Our target is a gliding motility-associated C-terminal domain-containing protein from Capnocytophaga, or possibly one domain of it.

Here is its sequence: MSTPTVSTPTVNSPTEEVIIYNGISTTDPRNYFKIENVDIDKPISVIIFDEMGLKVYESDHYQERGEIFRGVANVGNIIGSRKKLAGTYFYIATYYKNGQLESKKGFLYIR

And here is our starting design, a helical minibinder of 91 residues: SKYVVAVRILNAIVNGNDPARYLFGFKLLVKLFYSEKERRALKGLINKLARKLKKLARAIKEGASEGVVNGYREKVRVVAEKIIAVLKKFQ

Folding the sequences together gives this model.
């Protein structure tokens, strides 16, 4: 698989494919878990698991008011949820595309 | 690729670094990324892997000799290798 073209896709285009940026870096703020070309003003849900199947991140309002995943766990609450992560993870993203609820599943790589 | 991740998880199960949790992770990977037909093909082997892991865990908890524990670990390895062979066919 070649690297996807990063040309400026027209946001809000109904025909553009959903893009999920699943290679993230804890040292480069531009490389976060980003989801593009989904319906505007519709909720995005994200769940991330480690390889042992434990949930490490969960949000029902992903990409709202700065809610983004940069490799810091938010499950396990106040003290333990701020650990920086590394390695391979599973994600489930749920969003609306052209008025339809869709899900995408994949691997997330944190370095 | 899903195959590479699956093999890595199975190796973690065999090597005993929290294998019950890695078994759960493997089941999750199979549920998420493999078709119903592929999951059916793996079901018997996954159940066998779980049974061998229970026996290994019981032997360790009961203080069985190193030779007995290693025997159970080898049985876990044999099942994991069979699963890897099946996963290779799905590629």
């Amino acid at each position: 698989m070649s690297t996807p073209t990063v040309s400026t896709p027209t946001v809000n285009s109904p025909t553009e494919e959903v893009i999920i940026y699943n290679g993230i870096s804890t040292t480069d703020p531009r490389n976060y878990f980003k989801i593009e070309n989904v319906d505007i003003d519709k909720p995005i849900s994200v769940i991330i698991f480690d390889e042992m199947g434990l949930k490490v991140y969960e949000s029902d309002h992903y990409q709202e008011r700065g809610e983004i995943f940069r490799g810091v766990a938010n499950v396990g609450n106040i003290i333990g949820s701020r650990k920086k992560l590394a390695g391979t993870y599973f994600y489930i993203a749920t969003y609306y595309k052209n008025g339809q609820l869709e899900s995408k599943k994949g691997f997330l790589y944190i370095r | 690729s899903k195959y590479v991740v699956a093999v890595r998880i199975l190796n973690a199960i065999v090597n005993g670094n929290d294998p019950a949790r890695y078994l759960f992770g493997f089941k999750l990977l199979v549920k998420l990324f493999y078709s119903e037909k592929e999951r059916r093909a793996l079901k018997g082997l996954i159940n066998k892997l779980a049974r061998k892991l229970k026996k290994l865990a019981r032997a360790i908890k009961e203080g069985a000799s190193e030779g007995v524990v290693n025997g159970y670990r080898e049985k876990v390895r044999v099942v994991a290798e069979k699963i890897i062979a099946v996963l290779k066919k799905f590629q």

The site has two parts. The target's strands present a largely hydrophobic surface made of F49, T88, F90, I92, K105, G106 and F107, and an adjoining loop adds E51, M52 and G53. The binder faces this site with its first two helices, and every mutation we discuss is in the binder. All the structures are predicted, and the binding outcomes are computed from them rather than measured.

## Variant 1: G25L

With G25L, predicted binding suffers badly. G25, on helix 2, just grazes the target's E51, M52, G53 and F90, and with leucine there the binder cannot be placed reliably. Glycine has no side chain, so we can infer that the helix comes too close to the target to accommodate leucine.

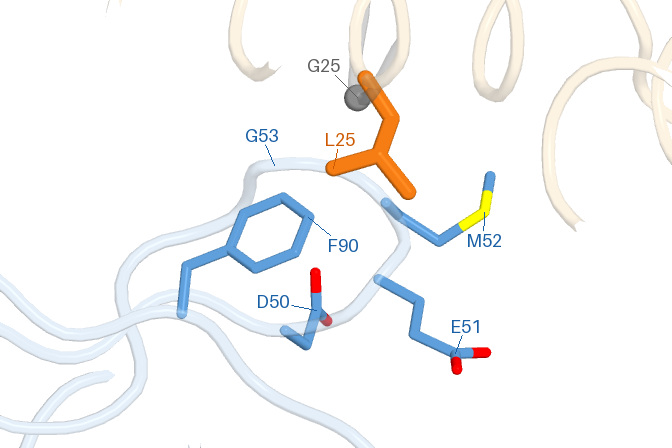
Here is G25L, with the old residue gray, the new one orange, and the target's D50, E51, M52, G53 and F90 blue. Here and below, any dashes link polar atoms that lie close in one sampled model; some don't hold up in repeat predictions, and the text doesn't count them.

## Variant 2: I13V

For I13V, computed binding is about the same. Neither isoleucine nor valine at this helix 1 position makes lasting contact with the target, which may be why trimming it matters little. We keep the starting design.

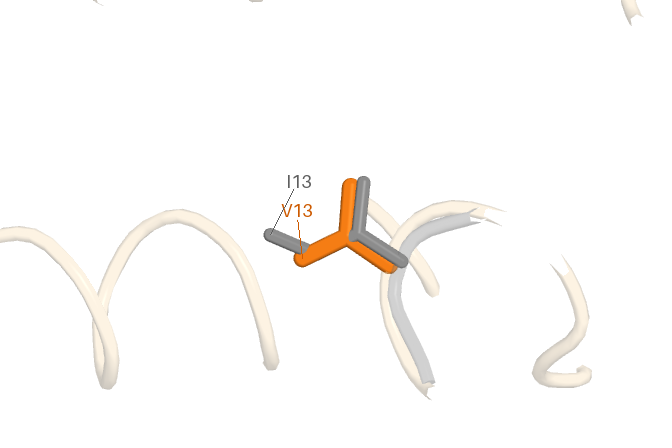
This is I13V, with no target residue near enough to draw.

## Variant 3: G25K + L29V

According to the model, G25K + L29V probably lowers affinity sharply. L29 ordinarily rests against the target's F90 and F107, but this variant has no dependable placement. Lysine may crowd the target's loop, and valine may leave a gap over the aromatic rings; we cannot separate the two effects.

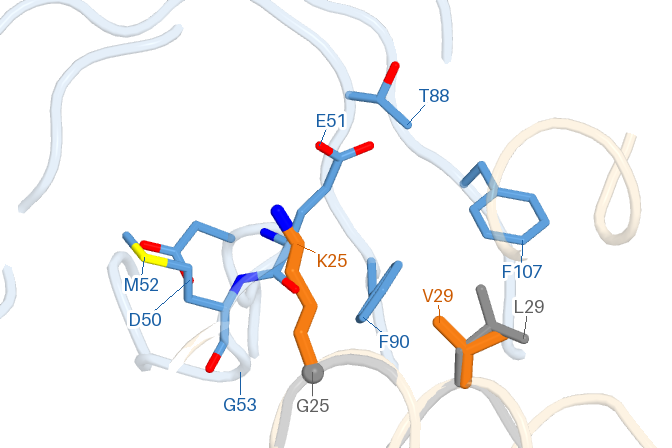
We see G25K + L29V laid onto the earlier pose, near the target's E51, M52, F90 and F107.

## Variant 4: G25W

G25W is predicted to fall far short of the best design so far. The largest side chain replaces glycine beside the target's loop, and the binding arrangement again becomes uncertain. Lack of room would fit all the replacements we have seen here.

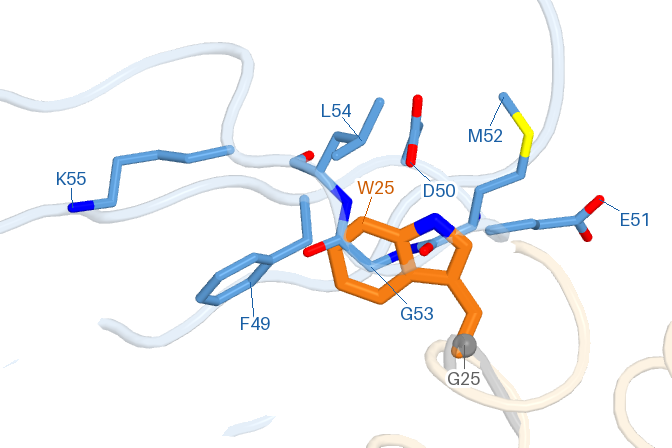
G25W is overlaid on the earlier pose, beside the target's F49 through K55.

## Variant 5: I9K + L32W

With I9K + L32W, modelled binding suffers heavily. I9, on helix 1, lies against the target's E51 and F90, while L32, on helix 2, meets its F90, I92 and K105. After the mutations, no convincing complex emerges. Burying a charge, adding a bulky ring, or both could be responsible.

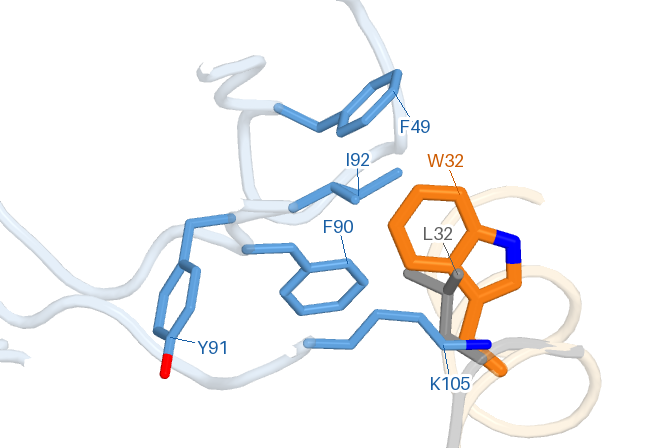
This view shows L32W among the target's F49, F90, Y91, I92 and K105.

## Variant 6: L28M

For L28M, the computation gives weaker binding. Methionine keeps leucine's contacts from helix 2 to the target's F49 and F90 and also reaches its G53, so the contacts do not explain the drop. Perhaps the more flexible side chain costs more to hold still.

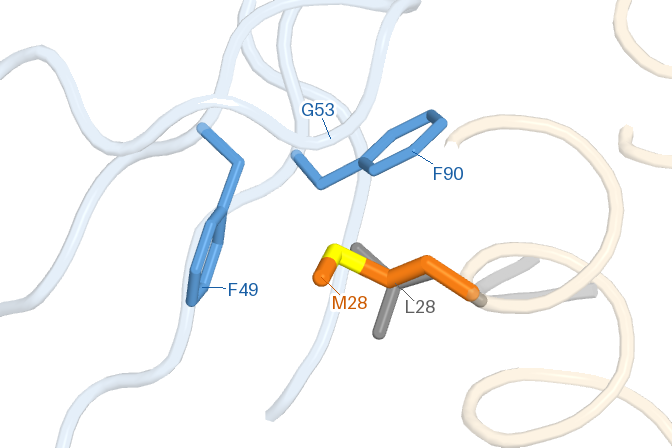
L28M appears with the target's F49, G53 and F90.

## Variant 7: L32F

The model suggests that L32F greatly lowers affinity. Leucine's fit against the target's F90, I92 and K105 gives way to an uncertain placement. Phenylalanine is hydrophobic too, so shape is the likely problem, in line with the earlier variant carrying tryptophan here.

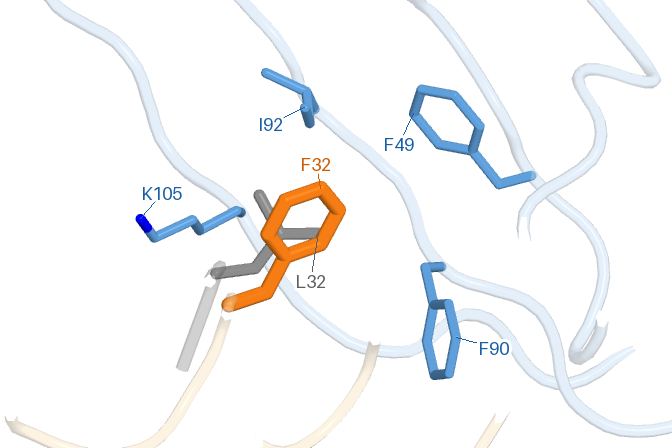
Here is L32F beside the target's F49, F90, I92 and K105.

## Variant 8: F33I

Against the best design so far, F33I is expected to do much worse. F33, on helix 2, spans the target's F90, K105, G106 and F107, whereas isoleucine reaches only G106 and F107. A broad ring seems to cover this stretch of strand in a way that a shorter, branched side chain cannot.

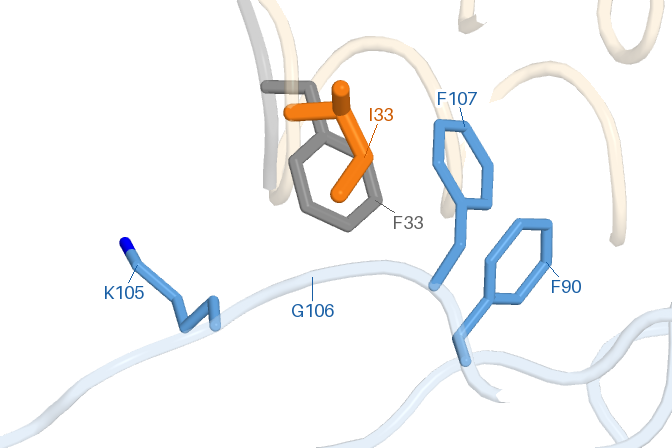
We see F33I with the target's F90, K105, G106 and F107.

## Variant 9: L29A + E74N

With L29A + E74N, predicted binding drops steeply, and the binder has no reliable position. E74, on helix 4, has no regular contact with the target to begin with. Suspicion therefore falls on removing leucine from the target's F90 and F107, although neither mutation is tested alone.

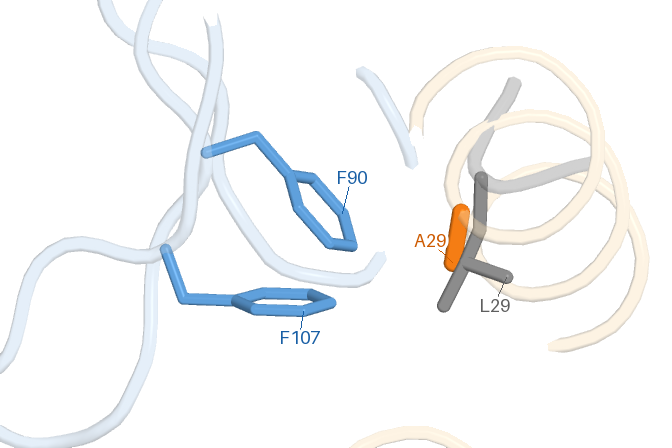
L29A is shown next to the target's F90 and F107.

## Variant 10: F24N

For F24N, computed binding is tighter. Phenylalanine at this helix 2 position leans on the target's G53, while asparagine only brushes its M52. The contacts alone do not explain the gain, but a smaller, polar side chain may sit more comfortably beside the loop. We carry F24N forward in the best design so far.

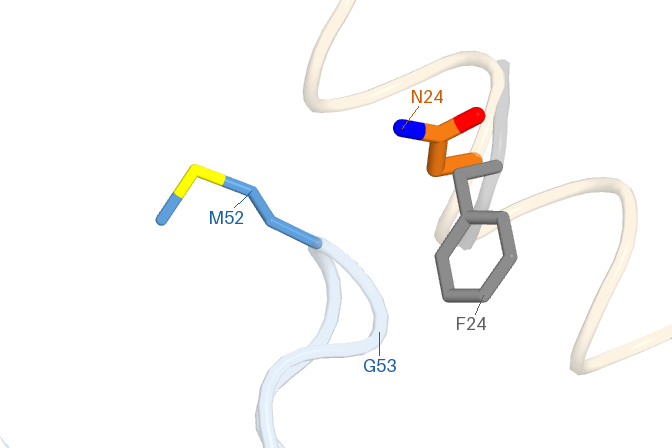
This is F24N beside the target's M52 and G53.

## Variant 11: A12K + L53V

According to the model, A12K + L53V probably boosts affinity. A12, on helix 1, has no consistent target partner, but lysine forms a salt bridge with the target's E51, joining the binder's R8. The binder's Y22 now touches that glutamate as well. Position 53, on helix 3, stays out of the interface before and after.

The new charge pair is the natural explanation, though the mutations arrive together and neither can take sole credit. We carry both forward alongside F24N.

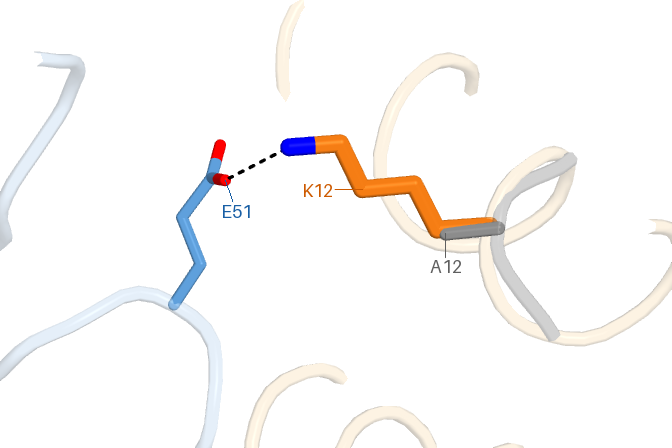
A12K appears with the target's E51.

## Variant 12: V5I

V5I roughly matches the best design so far in predicted binding. On helix 1, valine now contacts the target's T88 and F107, and isoleucine extends to its Y109 too. That extra reach brings no clear benefit, so we keep valine.

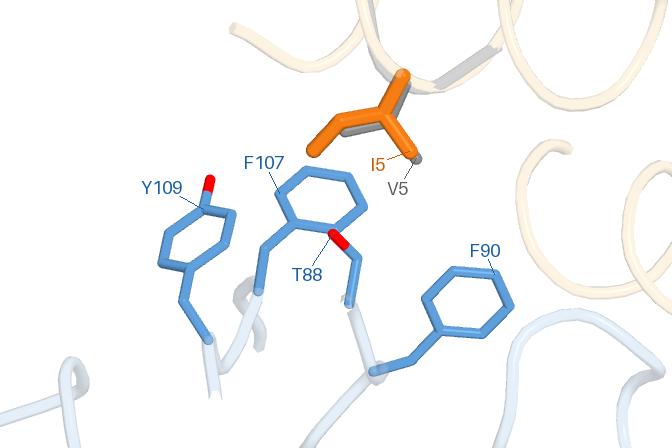
Here is V5I among the target's T88, F90, F107 and Y109.

## Variant 13: L28P

With L28P, modelled binding suffers severely. Leucine currently lies against the target's F49, G53 and F90, and with proline there is no trustworthy complex. Proline lacks the backbone amide hydrogen that a helix relies on, so it may distort helix 2 as well as give up that packing.

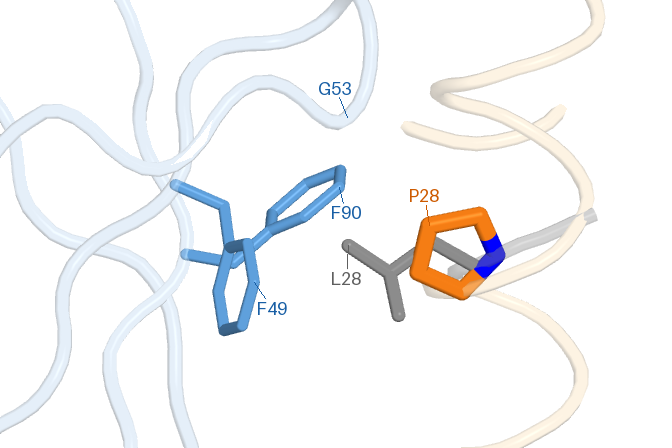
We see L28P with the target's F49, G53 and F90.

## Variant 14: K2E

For K2E, computed binding is essentially unaltered. Both side chains, at the start of helix 1, touch the target's F107, which suggests that charge matters little there. A backbone hydrogen bond between the binder's L32 and the target's K105 disappears without evident cost. We keep lysine.

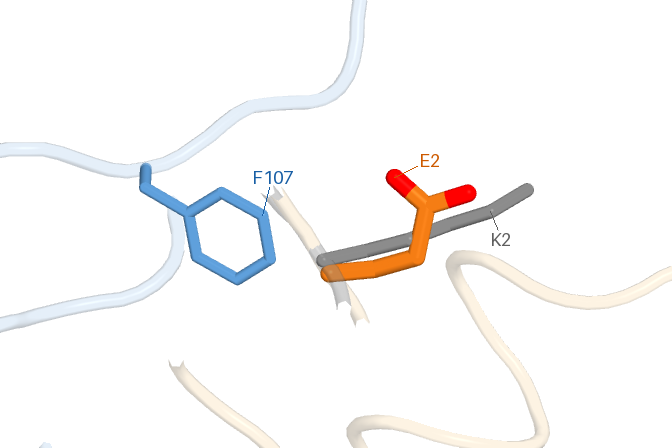
K2E is shown beside the target's F107.

## Variant 15: N15Y + R21G

The model suggests that N15Y + R21G leaves affinity about where it is. Position 15, on helix 1, has no steady target partner either way. On helix 2, glycine gives up most of arginine's contact with the target's M52, while the binder's N24 gains a hydrogen bond to that methionine's backbone. These changes may offset each other, and neither mutation is retained.

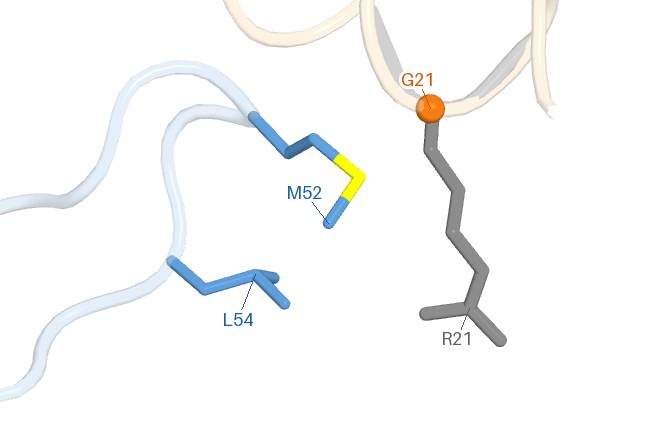
This view shows R21G near the target's M52 and L54.

## Variant 16: R8W

R8W is predicted to trail the best design so far by a wide margin. From helix 1, arginine forms a salt bridge with the target's E51 and a hydrogen bond with its T88. Tryptophan merely rests against E51, and the binder's I9 and K12 lose their contacts with that glutamate too. Arginine thus seems to help organize this whole corner of the interface, and it stays.

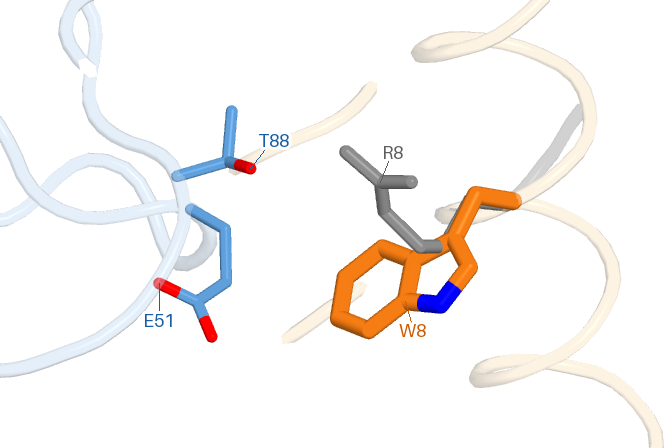
Here is R8W with the target's E51 and T88.

## What this target wants

The best design overall is variant 11, carrying A12K + F24N + L53V. Its interface is confidently modelled, and its predicted binding is far better than that of the starting design.

Here is its sequence: SKYVVAVRILNKIVNGNDPARYLNGFKLLVKLFYSEKERRALKGLINKLARKVKKLARAIKEGASEGVVNGYREKVRVVAEKIIAVLKKFQ

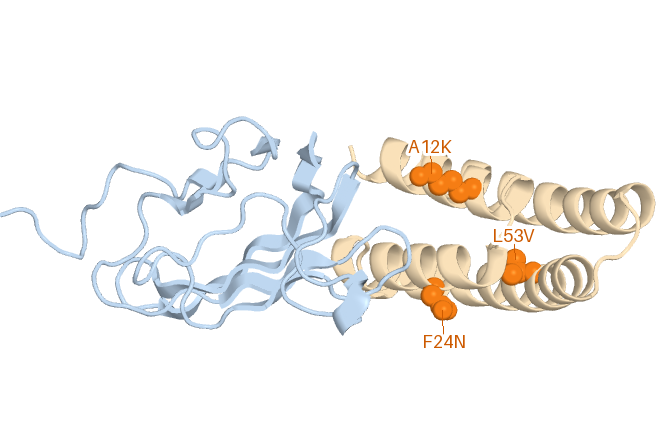
The whole final complex shows the target in pale blue, the binder in pale orange, and the side chains that differ from the start as orange spheres.

Over the target's strands, the predictions favor a closely fitted hydrophobic face on helix 2: leucines at 28, 29 and 32 and phenylalanine at 33, all touching the target's F90, with the binder's I9 alongside. Shape appears to count, since even the hydrophobic swaps L28M, L32F and F33I lose ground.

At the target's loop, they favor the positive charges of the binder's R8 and probably K12 facing the target's E51, with asparagine over phenylalanine at binder position 24 and glycine at 25. Binder positions 2, 5, 13, 15 and 21 tolerate the mutations tried. The predictions argue against bulk at 25, aromatic rings at 8 or 32, and proline at 28, and, less certainly, against shrinking L29 or putting a charge at position 9.